Researcher: A glutamate on one helix of our target is surrounded by the starting nanobody's CDR2 loop. The target is a Lar family restriction alleviation protein from Clostridium, possibly just one domain of it.

Target sequence: MWKMIKDCPFCNGSMELKTTYDTEWVECTKCKIKSHTELGDCYDEGFMCGEYIIPMWNKEVDYIKELKKSRI

Starting nanobody: QVQLQESGGGLVQAGGSLRLSCAASGSTSSIFLMGWYRQAPGKEREFVAGILRYGFTFYADSVKGRFTISRDNAKNTVYLQMNSLKPEDTAVYYCAVAANVRDGIDIFSVDYMDYWGQGTQVTVSS

Computed backbone of the complex, before any changes:
């Protein structure tokens, strides 16, 4: 998979992409934070696992990191 | 300081639906996590659903597939759509928000949240 899932902004643990037939989510391997998002069926032809959930997660991580940097 | 005002609670028959709202006011620019918790009589307050700034969501297993959390950033408001309600969903529902990123504390713990609403009663009759 070429898309990189950013580390958990709460505990710095690595994130994993998890999938079922019609559902995907990301889960932290350290603190076990788990989301559930209904995104495309990644087993359908022409779709990639994580295509929607990973950019959503990475955007949240970037925002939280900016909050940490902006603290005075 | 952040103030939270919940609304939308009430009495509903099993199988019915309710929509809760929680409006945040005050210093809201650093709120990165908004959530709903509930407390039934004699029980500890428990996590129900949460939402991050850009829409990434979390649900307790007991409500997954039945409840939907959403937010309107222009109104600083979080919503909880509760469908297929069951008598065991009866509780006082609390809105809560976090504005301080912390290490070492579970983000779903009541201790992680910085500000709390007053609560709104949801009663589901059989």
């Amino acid at each position: 998979m070429w898309k990189m899932i950013k580390d958990c902004p709460f505990c710095n643990g690595s994130m994993e992409l998890k999938t079922t037939y019609d559902t995907e989510w990301v889960e932290c391997t350290k603190c076990k934070i788990k989301s559930h998002t209904e995104l495309g069926d990644c087993y359908d032809e022409g779709f990639m696992c994580g295509e929607y959930i990973i950019p959503m997660w990475n955007k949240e991580v970037d925002y939280i990191k900016e909050l940490k940097k902006s603290r005075i | 300081q952040v103030q939270l005002q919940e609304s939308g609670g009430g009495l509903v028959q099993a199988g019915g639906s309710l929509r809760l709202s929680c409006a945040a006011s005050g210093s809201t620019s650093s709120i990165f996590l908004m959530g709903w918790y509930r407390q039934a009589p004699g029980k500890e307050r428990e996590f129900v659903a949460g939402i991050l700034r850009y829409g990434f969501t979390f649900y307790a297993d007991s409500v997954k597939g039945r409840f939907t959390i959403s937010r309107d950033n222009a109104k600083n408001t979080v919503y909880l759509q509760m469908n297929s309600l069951k008598p065991e969903d009866t509780a006082v529902y609390y809105c809560a928000v976090a504005a301080n990123v912390r290490d070492g504390i579970d983000i779903f713990s009541v201790d992680y949240m910085d500000y709390w609403g007053q609560g709104t009663q949801v009663t589901v009759s059989s």

Modeller: That is target Glu60, which hydrogen-bonds to the CDR2 backbone. Nearby, CDR1 and CDR3 cover target Phe10, Ile64 and Leu67. Numbering is sequential along each chain, without an antibody scheme. All structures and binding effects here are computed, and none is measured.

Researcher: What do the binder replacements T57S in CDR2 and G104T in CDR3 do?

Modeller: The pair is expected to help and becomes the reference, our best design so far. Thr57 only grazes the target, whereas Ser57 hydrogen-bonds to target His36, including backbone to backbone. Thr104 adds a backbone bond to target Phe10, where glycine has no steady contact. The credit cannot be divided here.

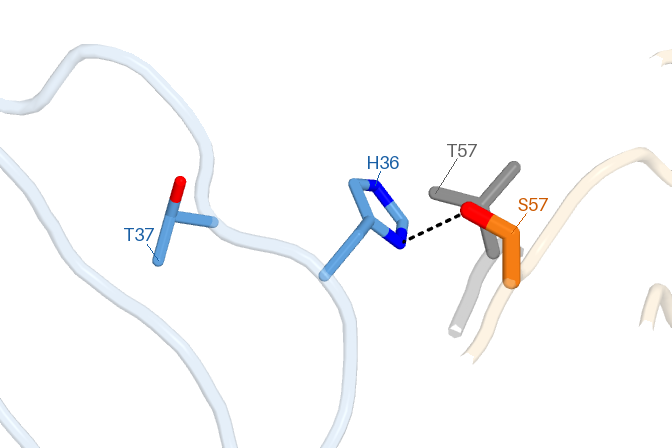
T57S near target His36 and Thr37, with the old side chain gray, the new one orange and target residues blue. These views use one predicted model apiece and draw its polar contacts as dashes; some don't hold up in repeat predictions, and the text doesn't count them.

Researcher: How about R102Y with T104F, both in CDR3?

Modeller: That design underperforms in silico. Position 102 stays peripheral, while Phe104 keeps the backbone bond and adds packing on target Phe10. However, binder Asp103 loses its salt bridge to target Lys68 and a hydrogen bond to Asn12, which may outweigh the gain.

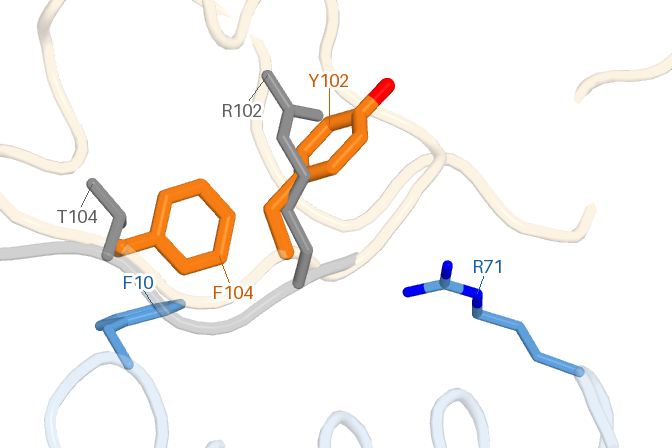
T104F and R102Y with target Phe10 and Arg71.

Researcher: And F32W in CDR1?

Modeller: It is far inferior by the score. Phe32 rests on target Phe10 and Leu67, and tryptophan also reaches Tyr63 and Ile64. But binder Thr104 loses its backbone bond to Phe10, suggesting that the larger ring displaces CDR3.

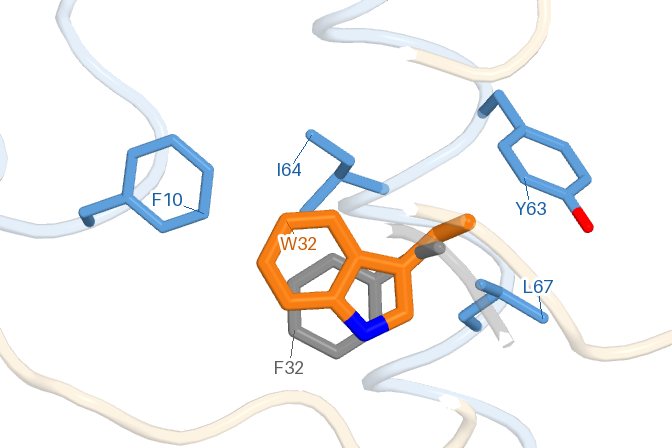
F32W with target Phe10, Tyr63, Ile64 and Leu67.

Researcher: The next round combines S57H and F58Q in CDR2.

Modeller: Together they are expected to hurt. His57 gives up serine's bonds to target His36. Gln58 trades aromatic packing along the target strand at Ile33, Lys34 and Ser35 for a hydrogen bond to the Lys34 backbone. Either loss could be responsible.

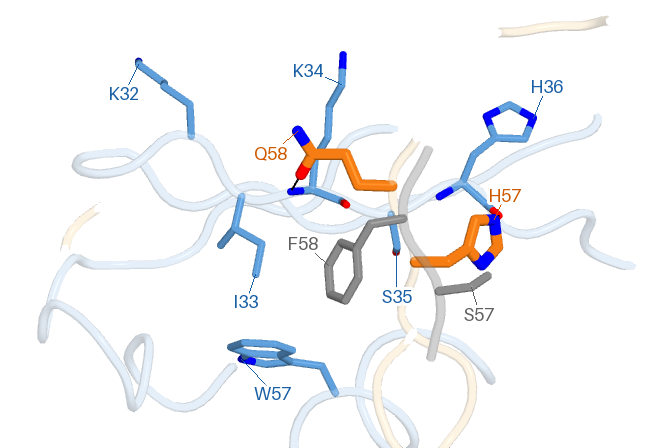
F58Q and S57H beside the target stretch from Lys32 to His36, and Trp57.

Researcher: What about T104L?

Modeller: Leucine underperforms in silico. Threonine's backbone bond to target Phe10 disappears, with no steady contact in its place. The side chain probably influences how this loop presents its backbone.

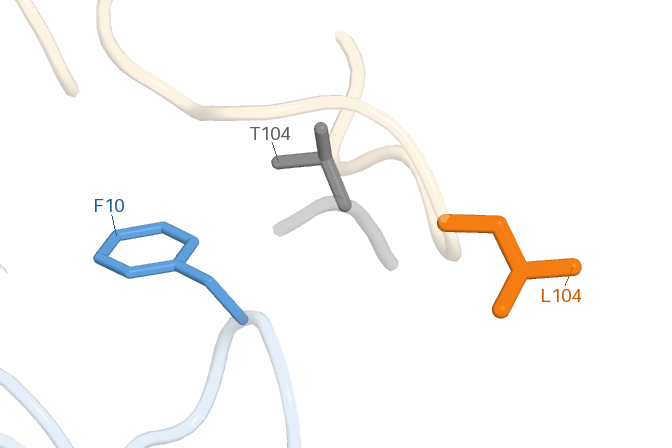
T104L beside target Phe10.

Researcher: And L52V in CDR2?

Modeller: Valine is inferior by the score. Both residues lie against target Glu60, and binder Asp61 even gains a salt bridge to target Lys34, so the contacts offer no clear explanation.

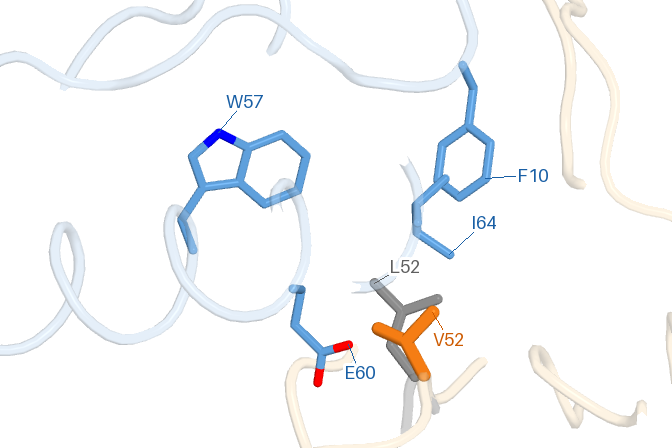
L52V with target Phe10, Trp57, Glu60 and Ile64.

Researcher: Further along that loop, what of G55Y with F56K?

Modeller: They are expected to hurt badly, and no reliable bound arrangement emerges. In the reference, both backbones bond to target Glu60, and Phe56 fills a largely hydrophobic patch including target Val26, Ile53, Met56 and Trp57. Bulk at the glycine or charge in that patch could be at fault.

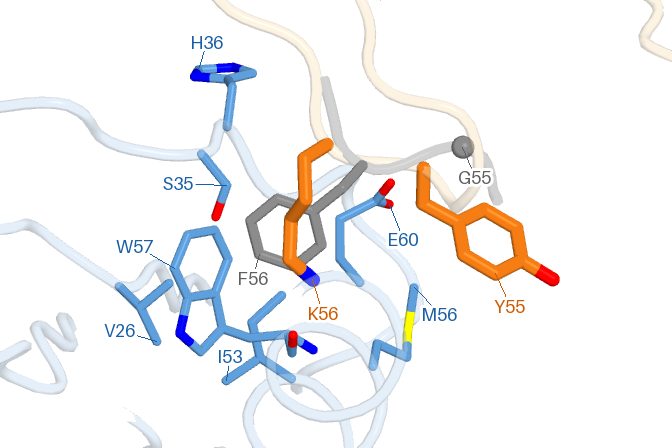
F56K and G55Y with target residues including Met56, Trp57 and Glu60.

Researcher: How does F56S fare?

Modeller: It outperforms the reference in silico and takes its place. Serine gives up the ring's broad packing, but keeps the backbone bond to target Glu60 and adds a side-chain bond to it. Perhaps phenylalanine crowds the site despite its many contacts. The bond from binder Asp103 to target Asn12 goes too, so it appears dispensable.

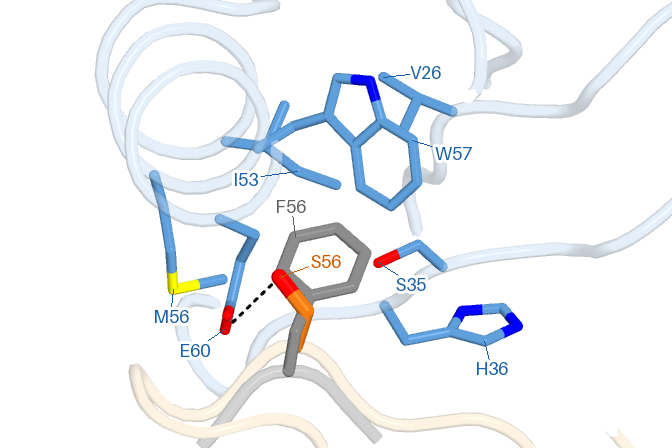
F56S with target residues including Val26, Met56, Trp57 and Glu60.

Researcher: What does N100S do in CDR3?

Modeller: The design is about level by the score, so Asn100 stays. It merely brushes target Arg71, and serine has no lasting contact, leaving little at stake.

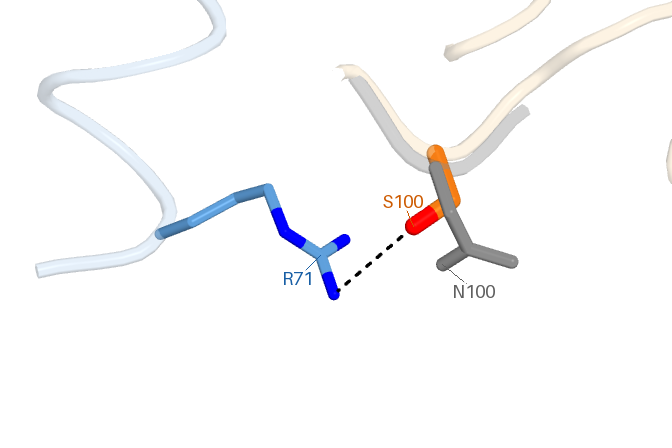
N100S near target Arg71.

Researcher: And S56V?

Modeller: Valine is superior by the score, giving a new reference. Serine's side-chain bond to target Glu60 goes, but the backbone bond remains and packing returns on target His36, Met56 and Trp57. A compact hydrophobic group seems to fill this space without crowding it.

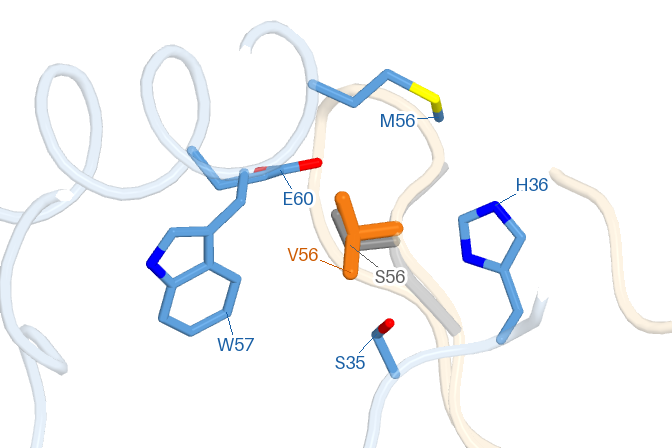
S56V with target Ser35, His36, Met56, Trp57 and Glu60.

Researcher: This round pairs F32I with Y54T.

Modeller: The combination underperforms heavily in silico. Ile32 keeps target Leu67 but loses Phe10 and Ile64. In CDR2, Thr54 gains a hydrogen bond to target Glu60 but loses tyrosine's contact with Tyr63. Lost aromatic packing is a plausible cause, at either position or both.

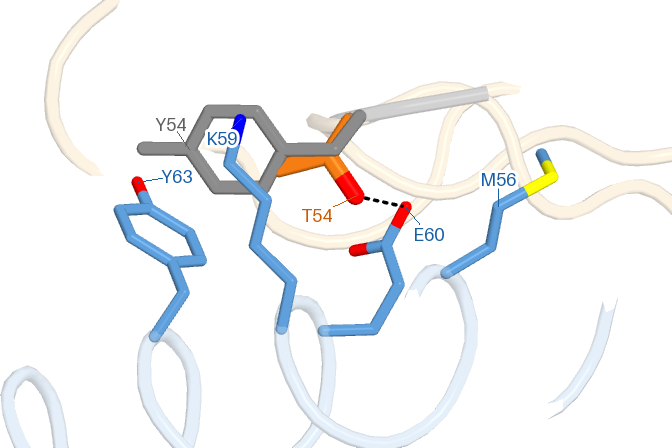
Y54T with target Met56, Lys59, Glu60 and Tyr63.

Researcher: What about G55S with V101P?

Modeller: They are expected to make little difference and are not kept. Ser55 preserves glycine's backbone bond to target Glu60. In CDR3, Pro101 still sits against target Leu67 and Lys68, although valine's packing and backbone bond with Arg71 vanish.

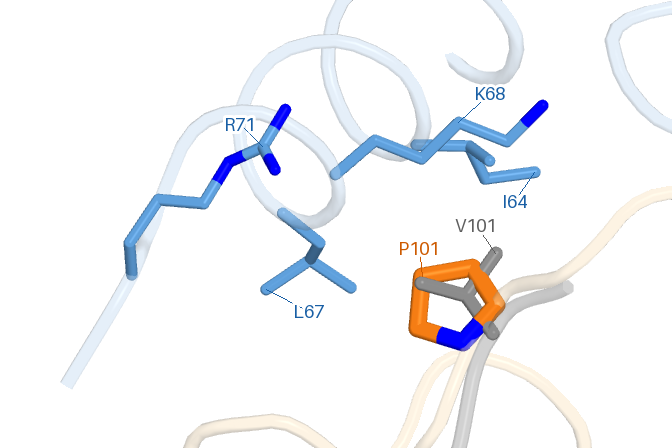
V101P with target Ile64, Leu67, Lys68 and Arg71.

Researcher: And V101Y?

Modeller: This replacement is expected to hurt. Tyrosine leaves target Leu67 and Arg71 for Pro9, Phe10 and Ile64, hydrogen-bonding to the Pro9 backbone. Since proline also loses Arg71 without evident cost, bulk or the missing Leu67 contact is the likelier reason.

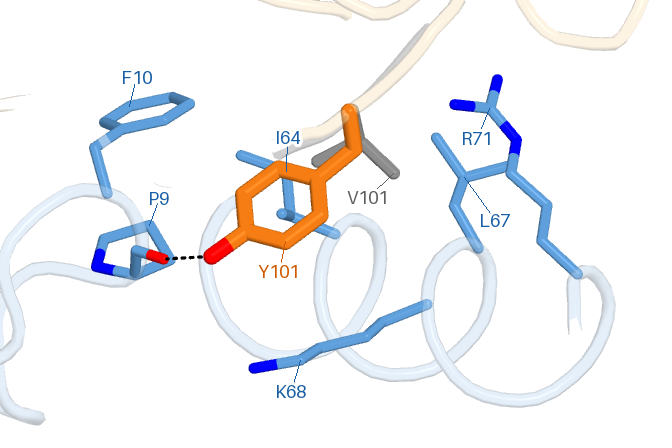
V101Y with target Pro9, Phe10, Ile64, Leu67, Lys68 and Arg71.

Researcher: What happens with V56H?

Modeller: Histidine is far inferior by the score. All of valine's contacts go, including the bond to target Glu60, and the residue lands on target Phe10 instead. A polar ring apparently fits so poorly that the binder shifts.

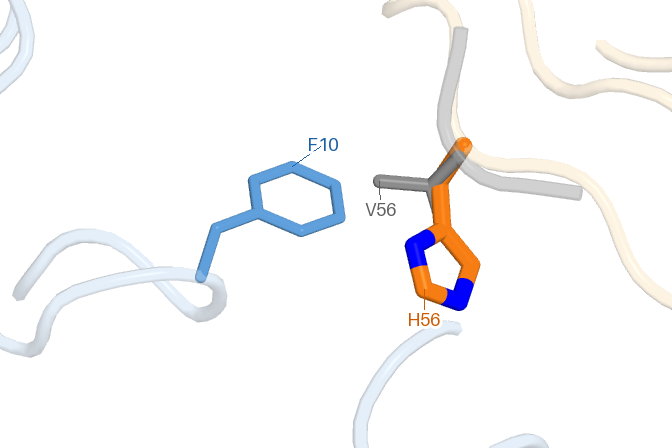
V56H and target Phe10, with the old binder laid onto the new pose.

Researcher: How about Y54L with T104G?

Modeller: In silico, the pair underperforms. Leu54 retains target Lys59 and Glu60 but misses Tyr63, and Gly104 lacks the backbone bond to target Phe10. Binder Arg53 also loses its backbone bond to Glu60. Neither replacement can be singled out.

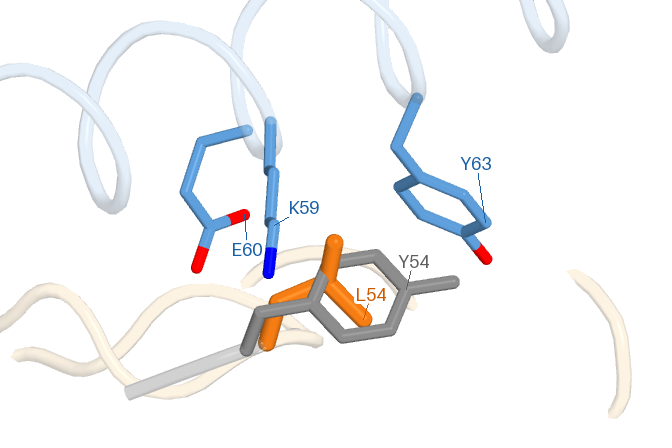
Y54L with target Lys59, Glu60 and Tyr63.

Researcher: Does the charge reversal R102E matter?

Modeller: It is roughly neutral in silico, and Arg102 stays. Arginine only skims target Phe10 and Arg71, and glutamate skims Phe10, so charge seems unimportant at this edge.

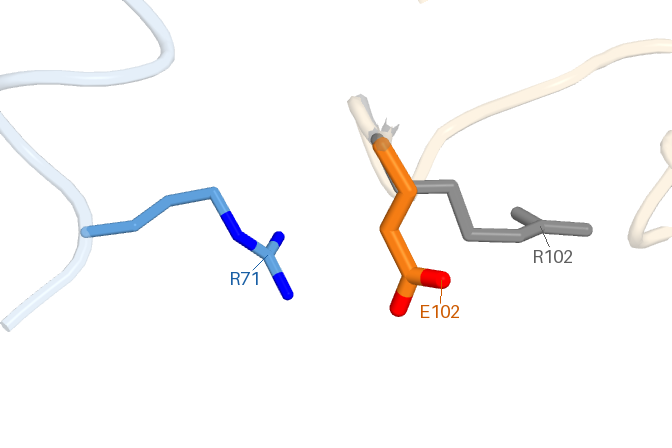
R102E near target Arg71.

Researcher: And L52N?

Modeller: It is expected to hurt severely. Leucine packs against target Glu60, whereas the asparagine variant has no convincing predicted placement. With valine also inferior, this position may need both leucine's shape and its nonpolar character.

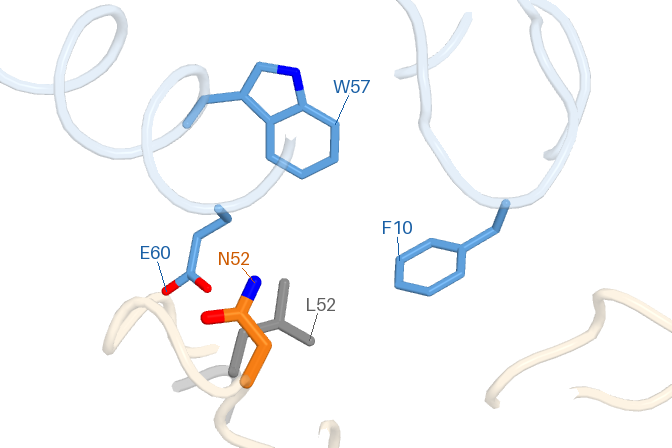
L52N with target Phe10, Trp57 and Glu60, the variant laid onto the earlier design's pose.

Researcher: What does I105Y do in CDR3?

Modeller: It roughly ties with the reference by the score and is not adopted. Isoleucine hardly reaches target Cys11 and Cys31, while tyrosine leans on Lys30, a new contact with no evident benefit.

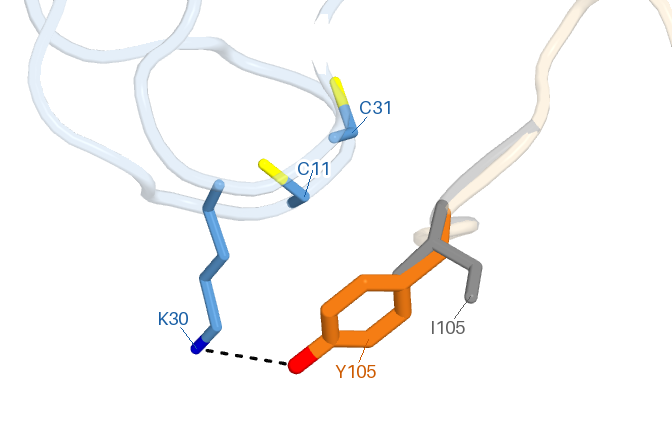
I105Y with target Cys11, Lys30 and Cys31.

Researcher: Which design comes out best overall?

Modeller: The one carrying F56V, T57S and G104T. It is far superior to the start by the score, with a confidently predicted interface.

Final nanobody: QVQLQESGGGLVQAGGSLRLSCAASGSTSSIFLMGWYRQAPGKEREFVAGILRYGVSFYADSVKGRFTISRDNAKNTVYLQMNSLKPEDTAVYYCAVAANVRDTIDIFSVDYMDYWGQGTQVTVSS

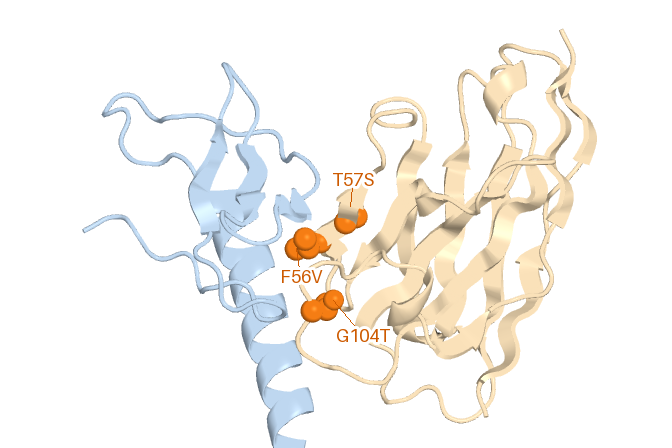
The final complex, with the target pale blue, the binder pale orange and side chains differing from the start as orange spheres.

Researcher: What does this target want from a binder?

Modeller: The predictions favor a CDR2 backbone gathered around target Glu60, with leucine at binder position 52 and a small residue at 55. At 56, compact valine does best against target Met56 and Trp57, followed by serine. Ser57 bonds to target His36, while the rings of binder Tyr54 and Phe58 cover target Tyr63 and the Ile33 strand, though the evidence for these three comes only from paired replacements.

Around target Phe10 and Leu67, the predictions favor binder Phe32, a compact nonpolar residue at 101, and Thr104 with its backbone bond to Phe10. Binder positions 100, 102 and 105 look more tolerant. Avoid rings at 56, tryptophan at 32, tyrosine at 101, leucine at 104, and valine or asparagine at 52. Extra contacts alone are a poor guide to predicted binding here, and side chains that fit while preserving the backbone bonds tend to fare better.